# Side-chain replacements in a minibinder for a nuclear transport factor 2 family protein

The target is a nuclear transport factor 2 family protein from Bacteroidota.

Target sequence: MKKILFALVFTLSLNLNAQWKGTTSNDDQRTMMVQRHMDLYPKNDQSQLKNLFTKESTININGVNLPEGADDLAEAERMHHKIFKNIKFQVGANITSKYENGQIWTHVWAWWSGEGKKTKKSSVVPVHIAFKWDGVKATEAYMMYDPTALNNEIAANN

Starting minibinder: MKKISKEDKRKLAEEMDELFDEFFSKMPNPTDEDQNDYKQKKKEIFEKYGVDSDEFSEIFEELQ

The two are predicted to dock like this:
């Protein structure tokens, strides 16, 4: 009896630690919270970032953490609107996965577009964003995109 | 949050925008010194206007 019980508990513990299997959804609350900000960003509206992130959340852009999380993401978004016009953010996919290991992630695949106010160049840039959740707040975000258009416009505003 | 004039809110936002633009020009390879300098200067601007980070976020919303 005791040996069978110990073996069962040990087996269950190993299974829980190894599980990256899960379910996905595009209509859950986390996906909707992310979509709400994606809809507001082209309007230069950062009002919902405080509902999405915590003060301790980390925001990583192309491998580099912003110094002060979501507050600096808000600054970056405002800078985009200062130097580009006609900003659009066309979401192709916005999906939340819940894994059996207890992790929850949202992934956004989207197309950013804008026209440089100084360069007059229009660009379309594929963007991926991953959000890691703790409850209903994202504690980490990872943004990956080719920064060439942004860097060129920043240099032209130098 | 103390009452800050609309003019001072605009000046605060401008000072923060300039500070952030300076830091972001160092991407993708800011040094630890660059990050510490940015954080210290941000703290100094907040102290100048008597705000904290939550109050500053509210100011962004008002100025839109």
């Amino acid at each position: 009896m005791k040996k069978i019980l110990f073996a069962l508990v040990f087996t269950l513990s190993l299974n829980l630690n190894a599980q990256w299997k899960g379910t996905t959804s595009n209509d859950d609350q986390r996906t909707m919270m992310v979509q709400r900000h994606m809809d507001l960003y082209p309007k230069n509206d950062q009002s919902q970032l405080k509902n999405l992130f915590t003060k301790e959340s980390t925001i990583n852009i192309n491998g580099v953490n912003l110094p002060e999380g979501a507050d600096d993401l808000a600054e970056a978004e405002r800078m985009h609107h200062k130097i580009f016009k006609n900003i659009k953010f066309q979401v192709g996919a916005n999906i939340t996965s819940k894994y059996e290991n207890g992790q929850i992630w949202t992934h956004v695949w989207a197309w950013w577009s804008g026209e440089g106010k100084k360069t007059k160049k229009s660009s379309v840039v594929p963007v991926h964003i991953a959000f890691k959740w703790d409850g209903v707040k994202a504690t980490e975000a990872y943004m990956m995109y080719d920064p060439t258009a942004l860097n060129n416009e920043i240099a032209a505003n130098n | 949050m103390k009452k800050i004039s609309k003019e001072d809110k605009r000046k605060l936002a401008e000072e923060m925008d300039e500070l952030f633009d300076e830091f972001f020009s160092k991407m993708p390879n800011p040094t630890d010194e660059d990050q510490n300098d940015y954080k210290q200067k941000k703290k100094e601007i907040f102290e100048k206007y008597g705000v904290d980070s939550d109050e500053f976020s509210e100011i962004f919303e008002e100025l839109q």

All structures and binding effects described here were predicted by a model, and none is an experimental finding.

Mutant 1. F20E decreased predicted affinity relative to the starting design. F20, in the binder's first helix, had packed against D72, E75, A76 and M79 on a target helix, and the mutant could not be placed on the target with confidence. Glutamate removed a broad nonpolar surface and brought negative charge toward acidic target residues, either of which could have been costly. The starting design remained the current lead.

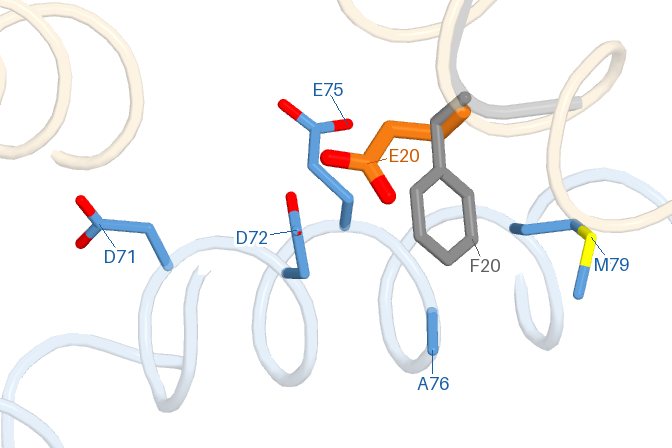
F20E overlaid on the earlier pose near target D72, E75, A76 and M79, with the old side chain in gray, the new one in orange and target residues in blue. The close-ups each come from a single predicted structure, whose polar contacts are dashed; some don't hold up in repeat predictions, and the text doesn't count them.

Mutant 2. Q64H was predicted to weaken binding and was dropped. Q64, at the binder's C-terminus, had only grazed N44 in a target loop. The histidine mutant had no reliable pose, and so marginal an original contact did little to explain the loss.

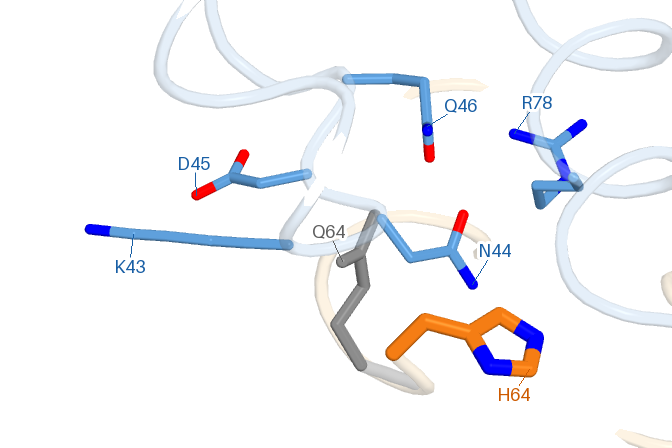
Q64H overlaid on the earlier pose, with target N44, D45, Q46 and R78.

Mutant 3. D17I gave a poorer predicted binder than the current lead. D17, in the first helix, had sat close to the like charge of target E75, so removing its carboxylate might have been expected to relieve repulsion. The model found no convincing arrangement for this complex, however, and the contacts left the result unexplained. The replacement was not kept.

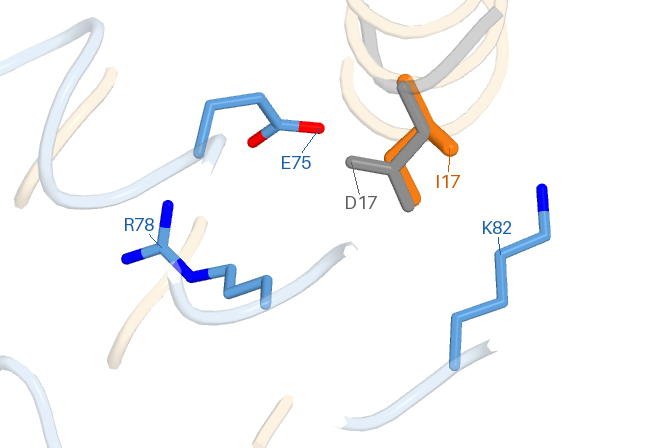
D17I beside target E75, R78 and K82.

Mutant 4. With F56Y, predicted affinity increased. F56, in the binder's third helix, had packed against target E75. Tyrosine preserved that packing and added a hydrogen bond to the same residue, as suits a ring that carries a hydroxyl next to a carboxylate. Elsewhere, binder Q35 gained a hydrogen bond to the backbone of target N65, and binder S53 gained one to target D71, so the benefit may have been spread across the interface. This mutant became the current lead.

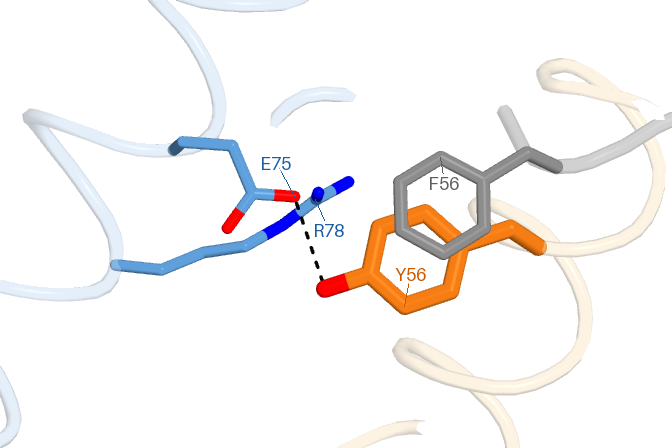
F56Y beside target E75 and R78.

Mutant 5. E14D left predicted affinity essentially unchanged. Neither glutamate nor aspartate at this first-helix position made a persistent contact with the target. Shortening the side chain while keeping its charge apparently mattered little there, and the current lead kept E14.

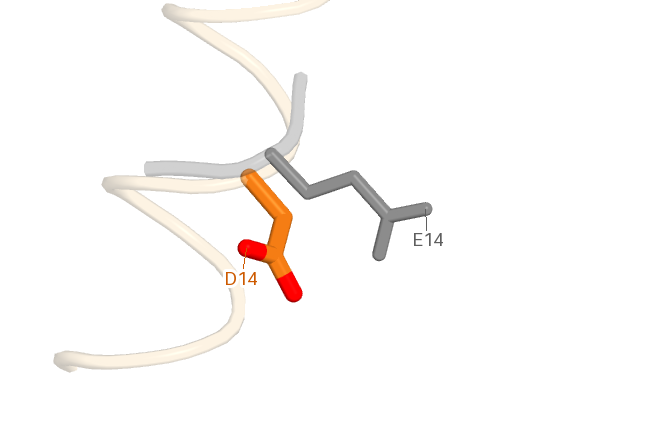
E14D, with no target residue close enough to be drawn.

Mutant 6. F23L was less likely to bind, by the model, and was set aside. F23, in the first helix, had rested on P67 in a target loop, and with leucine the binder's placement became uncertain. Aromatic rings pack well against proline. Leucine is also hydrophobic but lacks the flat face, which suggested that shape mattered at this contact.

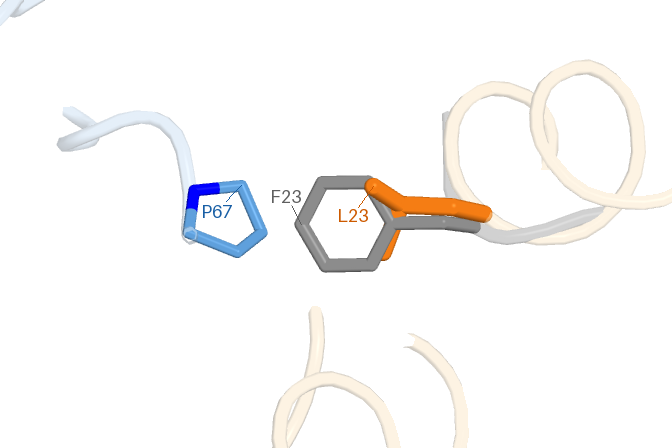
F23L beside target P67.

Mutant 7. F20L caused a large decrease in predicted affinity. In the current lead, F20 lay against target E75, A76 and M79, whereas the mutant had no dependable pose. Leucine introduced no charge and still fared badly, so repulsion could not account for both replacements at this position. The simpler inference was that the site needed the size and shape of the ring, and F20 stayed.

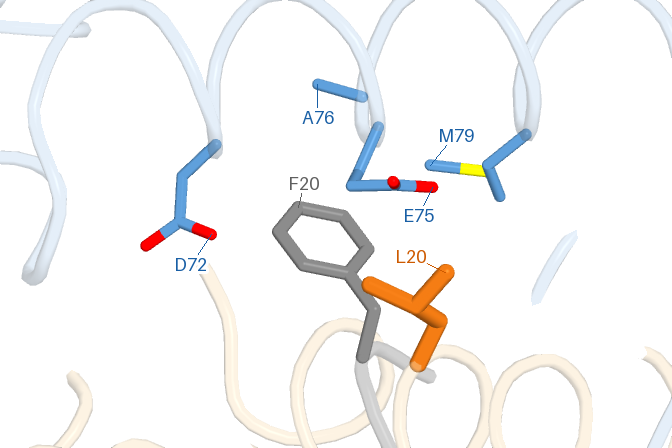
F20L beside target D72, E75, A76 and M79.

Mutant 8. D54P was predicted to bind much more weakly. D54, in the third helix, had formed a salt bridge with K55 in a target loop, and the model could not settle on a pose for the mutant. Proline removed the charge, but it also restricts the backbone and may have disturbed the helix carrying Y56. The two effects could not be separated, and the replacement was discarded.

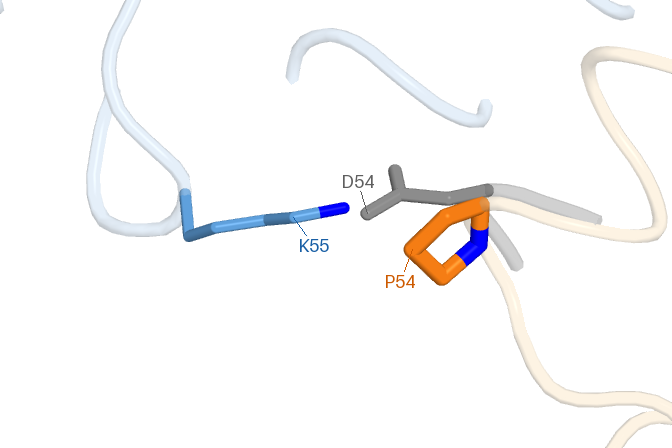
D54P overlaid on the earlier pose, with target K55.

Mutant 9. Predicted affinity fell sharply with K42E. K42, in the binder's second helix, had made salt bridges with target E68 and D72. No confident complex emerged after the charge reversal, which probably turned attraction to this acidic patch into repulsion. The current lead retained its lysine.

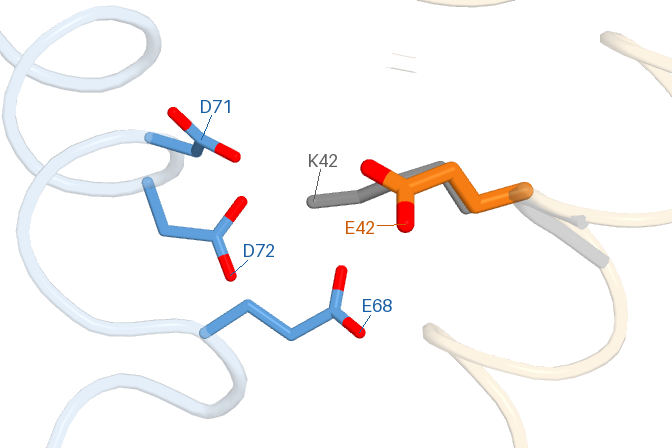
K42E overlaid on the earlier pose, with target E68, D71 and D72.

Mutant 10. F23D/F60L gave a far poorer predicted binder and was not carried forward. F23 had packed on target P67, and F60, in the third helix, on target R78. The double mutant lacked both rings and could not be positioned reliably. Aspartate seemed a poor partner for proline, consistent with the cost of losing the ring in F23L, but the share due to each replacement was unknown.

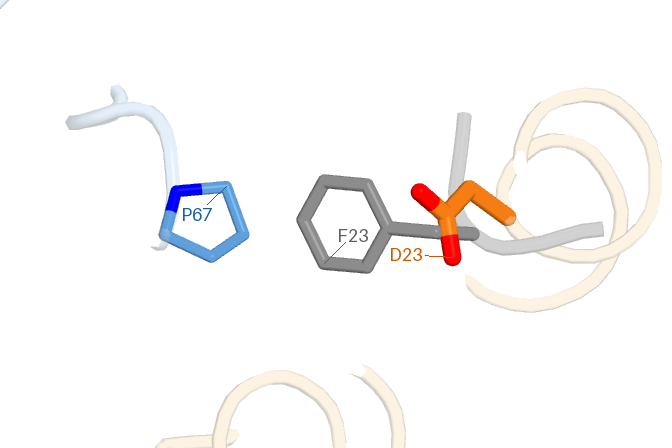
The F23D replacement of the double mutant, overlaid on the earlier pose beside target P67.

Mutant 11. S57I was predicted to bind more weakly than the current lead. S57, in the third helix, had made only glancing contact with target R78, and the mutant's pose was uncertain. A bulky, branched side chain may have crowded this polar spot, though the contacts did not establish a cause. Serine was kept.

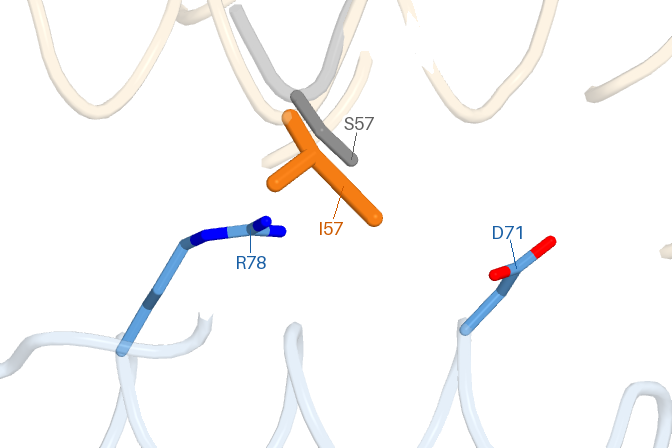
S57I beside target D71 and R78.

Mutant 12. Y38L was predicted to weaken binding greatly. Y38, in the second helix, had packed against target P67 and D72 while hydrogen bonding to D72. With leucine, the model gave no trustworthy pose. Tyrosine seemed well matched to a site where a proline adjoins a carboxylate, and leucine offered neither its ring nor its hydroxyl. The current lead was unchanged.

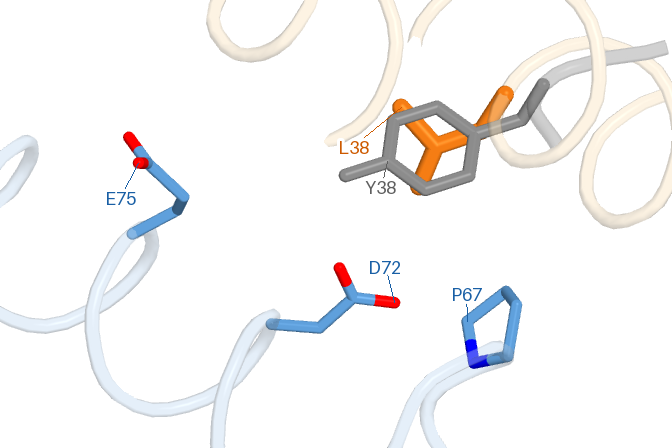
Y38L beside target P67, D72 and E75.

Mutant 13. F60Y was a better predicted binder and became the current lead. The ring at position 60 packed against target R78 both before and after the replacement, a favorable pairing of an aromatic face with arginine. Tyrosine added a hydroxyl in polar surroundings, but no new hydrogen bond appeared in this mutant, so the contacts did not account for the gain.

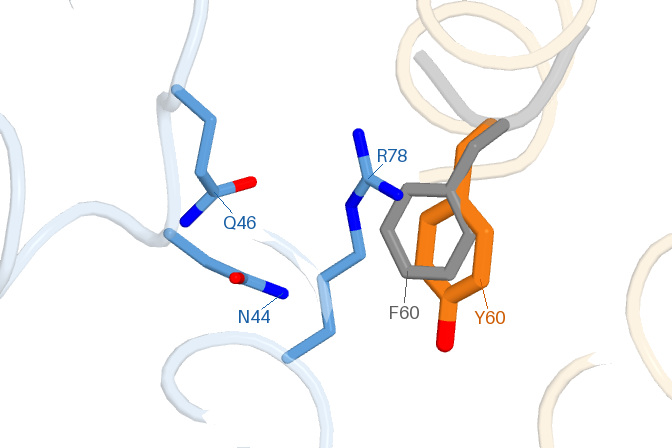
F60Y beside target N44, Q46 and R78.

Mutant 14. M27I was much less likely to bind, by the model, and was dropped. M27, in the loop after the binder's first helix, had touched target V64, and isoleucine did so too. The hydrogen bond from binder Q35 to the backbone of target N65 disappeared. A shorter side chain branching near the backbone may have seated the loop less well, but the contact changes were modest for so large a decrease.

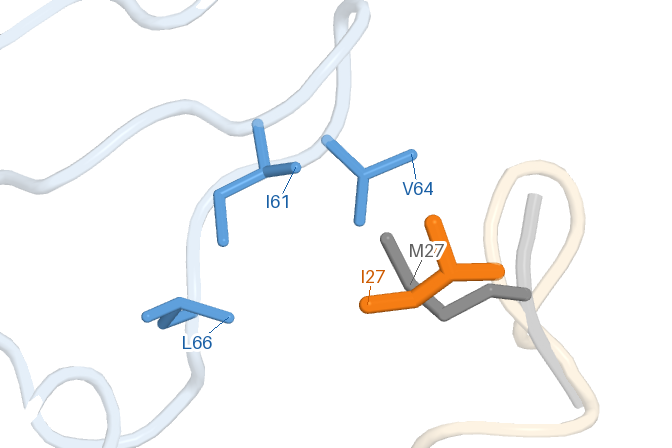
M27I beside target I61, V64 and L66.

Mutant 15. D21I was predicted to strengthen binding. D21, in the first helix, had formed a salt bridge with target K82, whereas isoleucine packed against both K82 and M79. Nonpolar contact with the methionine and the lysine's hydrocarbon chain was apparently worth more than the ion pair. The Q35 hydrogen bond to target N65 was lost here as well, suggesting that its loss alone had not caused the decrease with M27I. This mutant became the current lead.

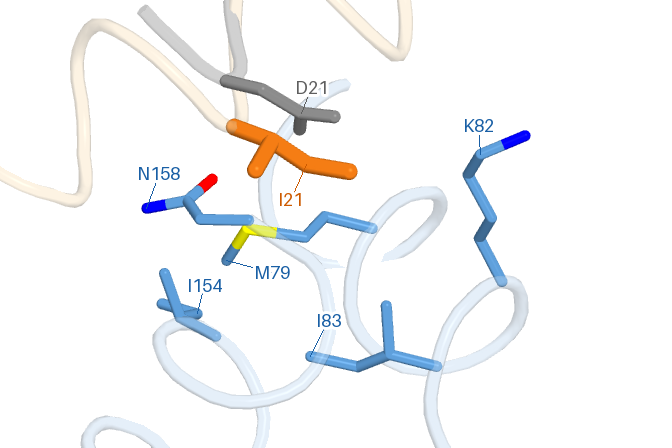
D21I beside target M79, K82, I83, I154 and N158.

Mutant 16. Q40S made no appreciable difference to predicted binding. Position 40, in the second helix, had no lasting target contact with either side chain. Elsewhere, binder Y56 gained a hydrogen bond to target R78, while binder D54 lost its salt bridge with target K55. These shifts may have offset each other or simply mattered little, and Q40 was retained.

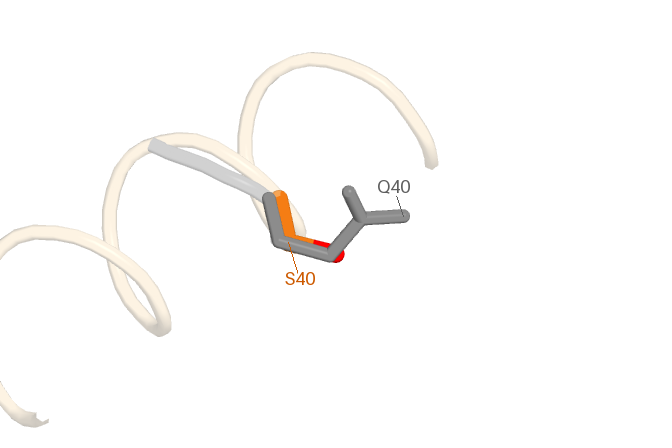
Q40S, with no target residue near enough to be drawn.

Mutant 17. D17N was predicted to bind more tightly and took over as the current lead. By this stage, D17 packed against target K82 and formed a salt bridge with it, but still lay near the negative charge of target E75. Asparagine kept the packing while giving up both the salt bridge and the like-charge pairing. Binder Y60 also gained a hydrogen bond to target N44. Relief of repulsion may have contributed, although the earlier D17I result showed that removing the charge was not always enough.

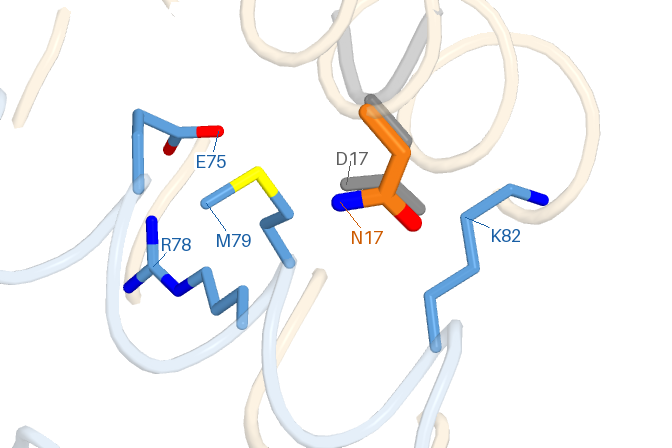
D17N beside target E75, R78, M79 and K82.

Mutant 18. Predicted affinity increased with N17I/Q35V. N17 had packed only on target K82, whereas I17 packed on R78, M79 and K82 and made a backbone hydrogen bond with target E75. In the second helix, V35 lay against target P67, as Q35 had. The broader contact at position 17 was a plausible contributor, but neither replacement was tested alone on this lead. Isoleucine there had lowered predicted affinity in the starting design, so any benefit probably depended on other changes, perhaps the neighboring I21. Both replacements entered the current lead.

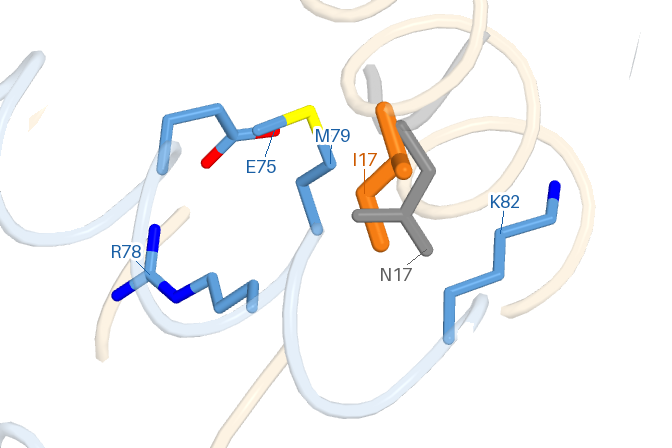
The N17I replacement of the double mutant, beside target E75, R78, M79 and K82.

Mutant 19. M27F/P28Q was predicted to bind about as well as the current lead. In the binder's loop, M27 had packed on target V64, and phenylalanine extended that contact to I61, N65 and L66. Position 28 only brushed V64, whether as proline or glutamine. Meanwhile, binder I17 lost its packing on target M79, which may have offset the wider loop contact. The individual effects were unresolved, and neither replacement was adopted.

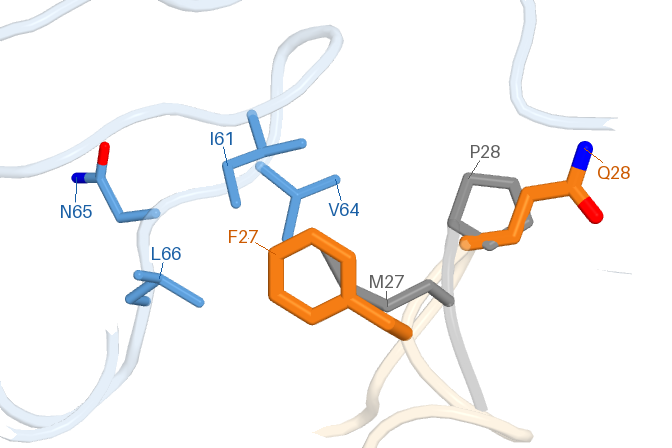
M27F/P28Q beside target I61, V64, N65 and L66.

The best design overall was mutant 18, a far better predicted binder than the starting design, with a confidently modelled interface. It carried D17I/D21I/Q35V/F56Y/F60Y, having reached I17 by way of asparagine.

Final minibinder: MKKISKEDKRKLAEEMIELFIEFFSKMPNPTDEDVNDYKQKKKEIFEKYGVDSDEYSEIYEELQ

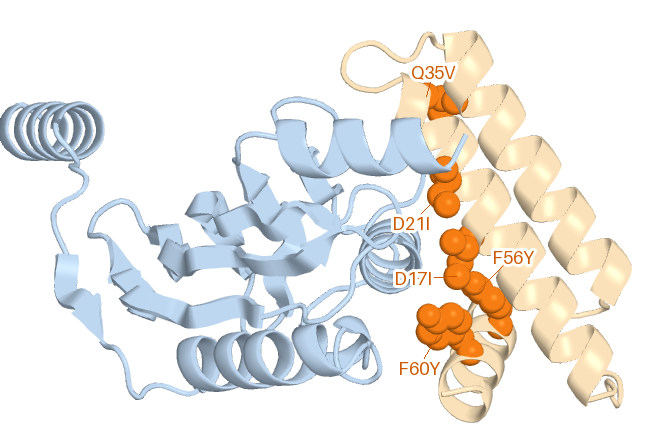
The whole final complex, with the target in pale blue, the binder in pale orange and the side chains that differ from the start as orange spheres.

Against this target, the predictions favored a nonpolar face on the binder's first helix, gathered around target M79. F20 needed its ring, and F24, which was never varied, reached target M79, L150 and I154. Isoleucine suited position 21. At position 17, asparagine improved on aspartate, and isoleucine was favored only in the later background, together with V35. The target loop around P67 was best met by the aromatic F23 and Y38, with methionine at position 27 against target V64.

On the polar side, the predictions favored side chains able to pair with the target's charges: Y38 with D72, K42 with E68 and D72, Y56 with E75 and Y60 with R78. The final model also had hydrogen bonds from binder S53 to target D71, from S57 to R78, and from Y60 and Q64 to N44, along with the salt bridge from D54 to K55. Positions 14 and 40 tolerated the replacements tried. The changes to avoid, by the model, were leucine or acidic residues in place of the interface rings, a negative charge at 42, proline at 54, isoleucine at 27 or 57, and histidine at 64.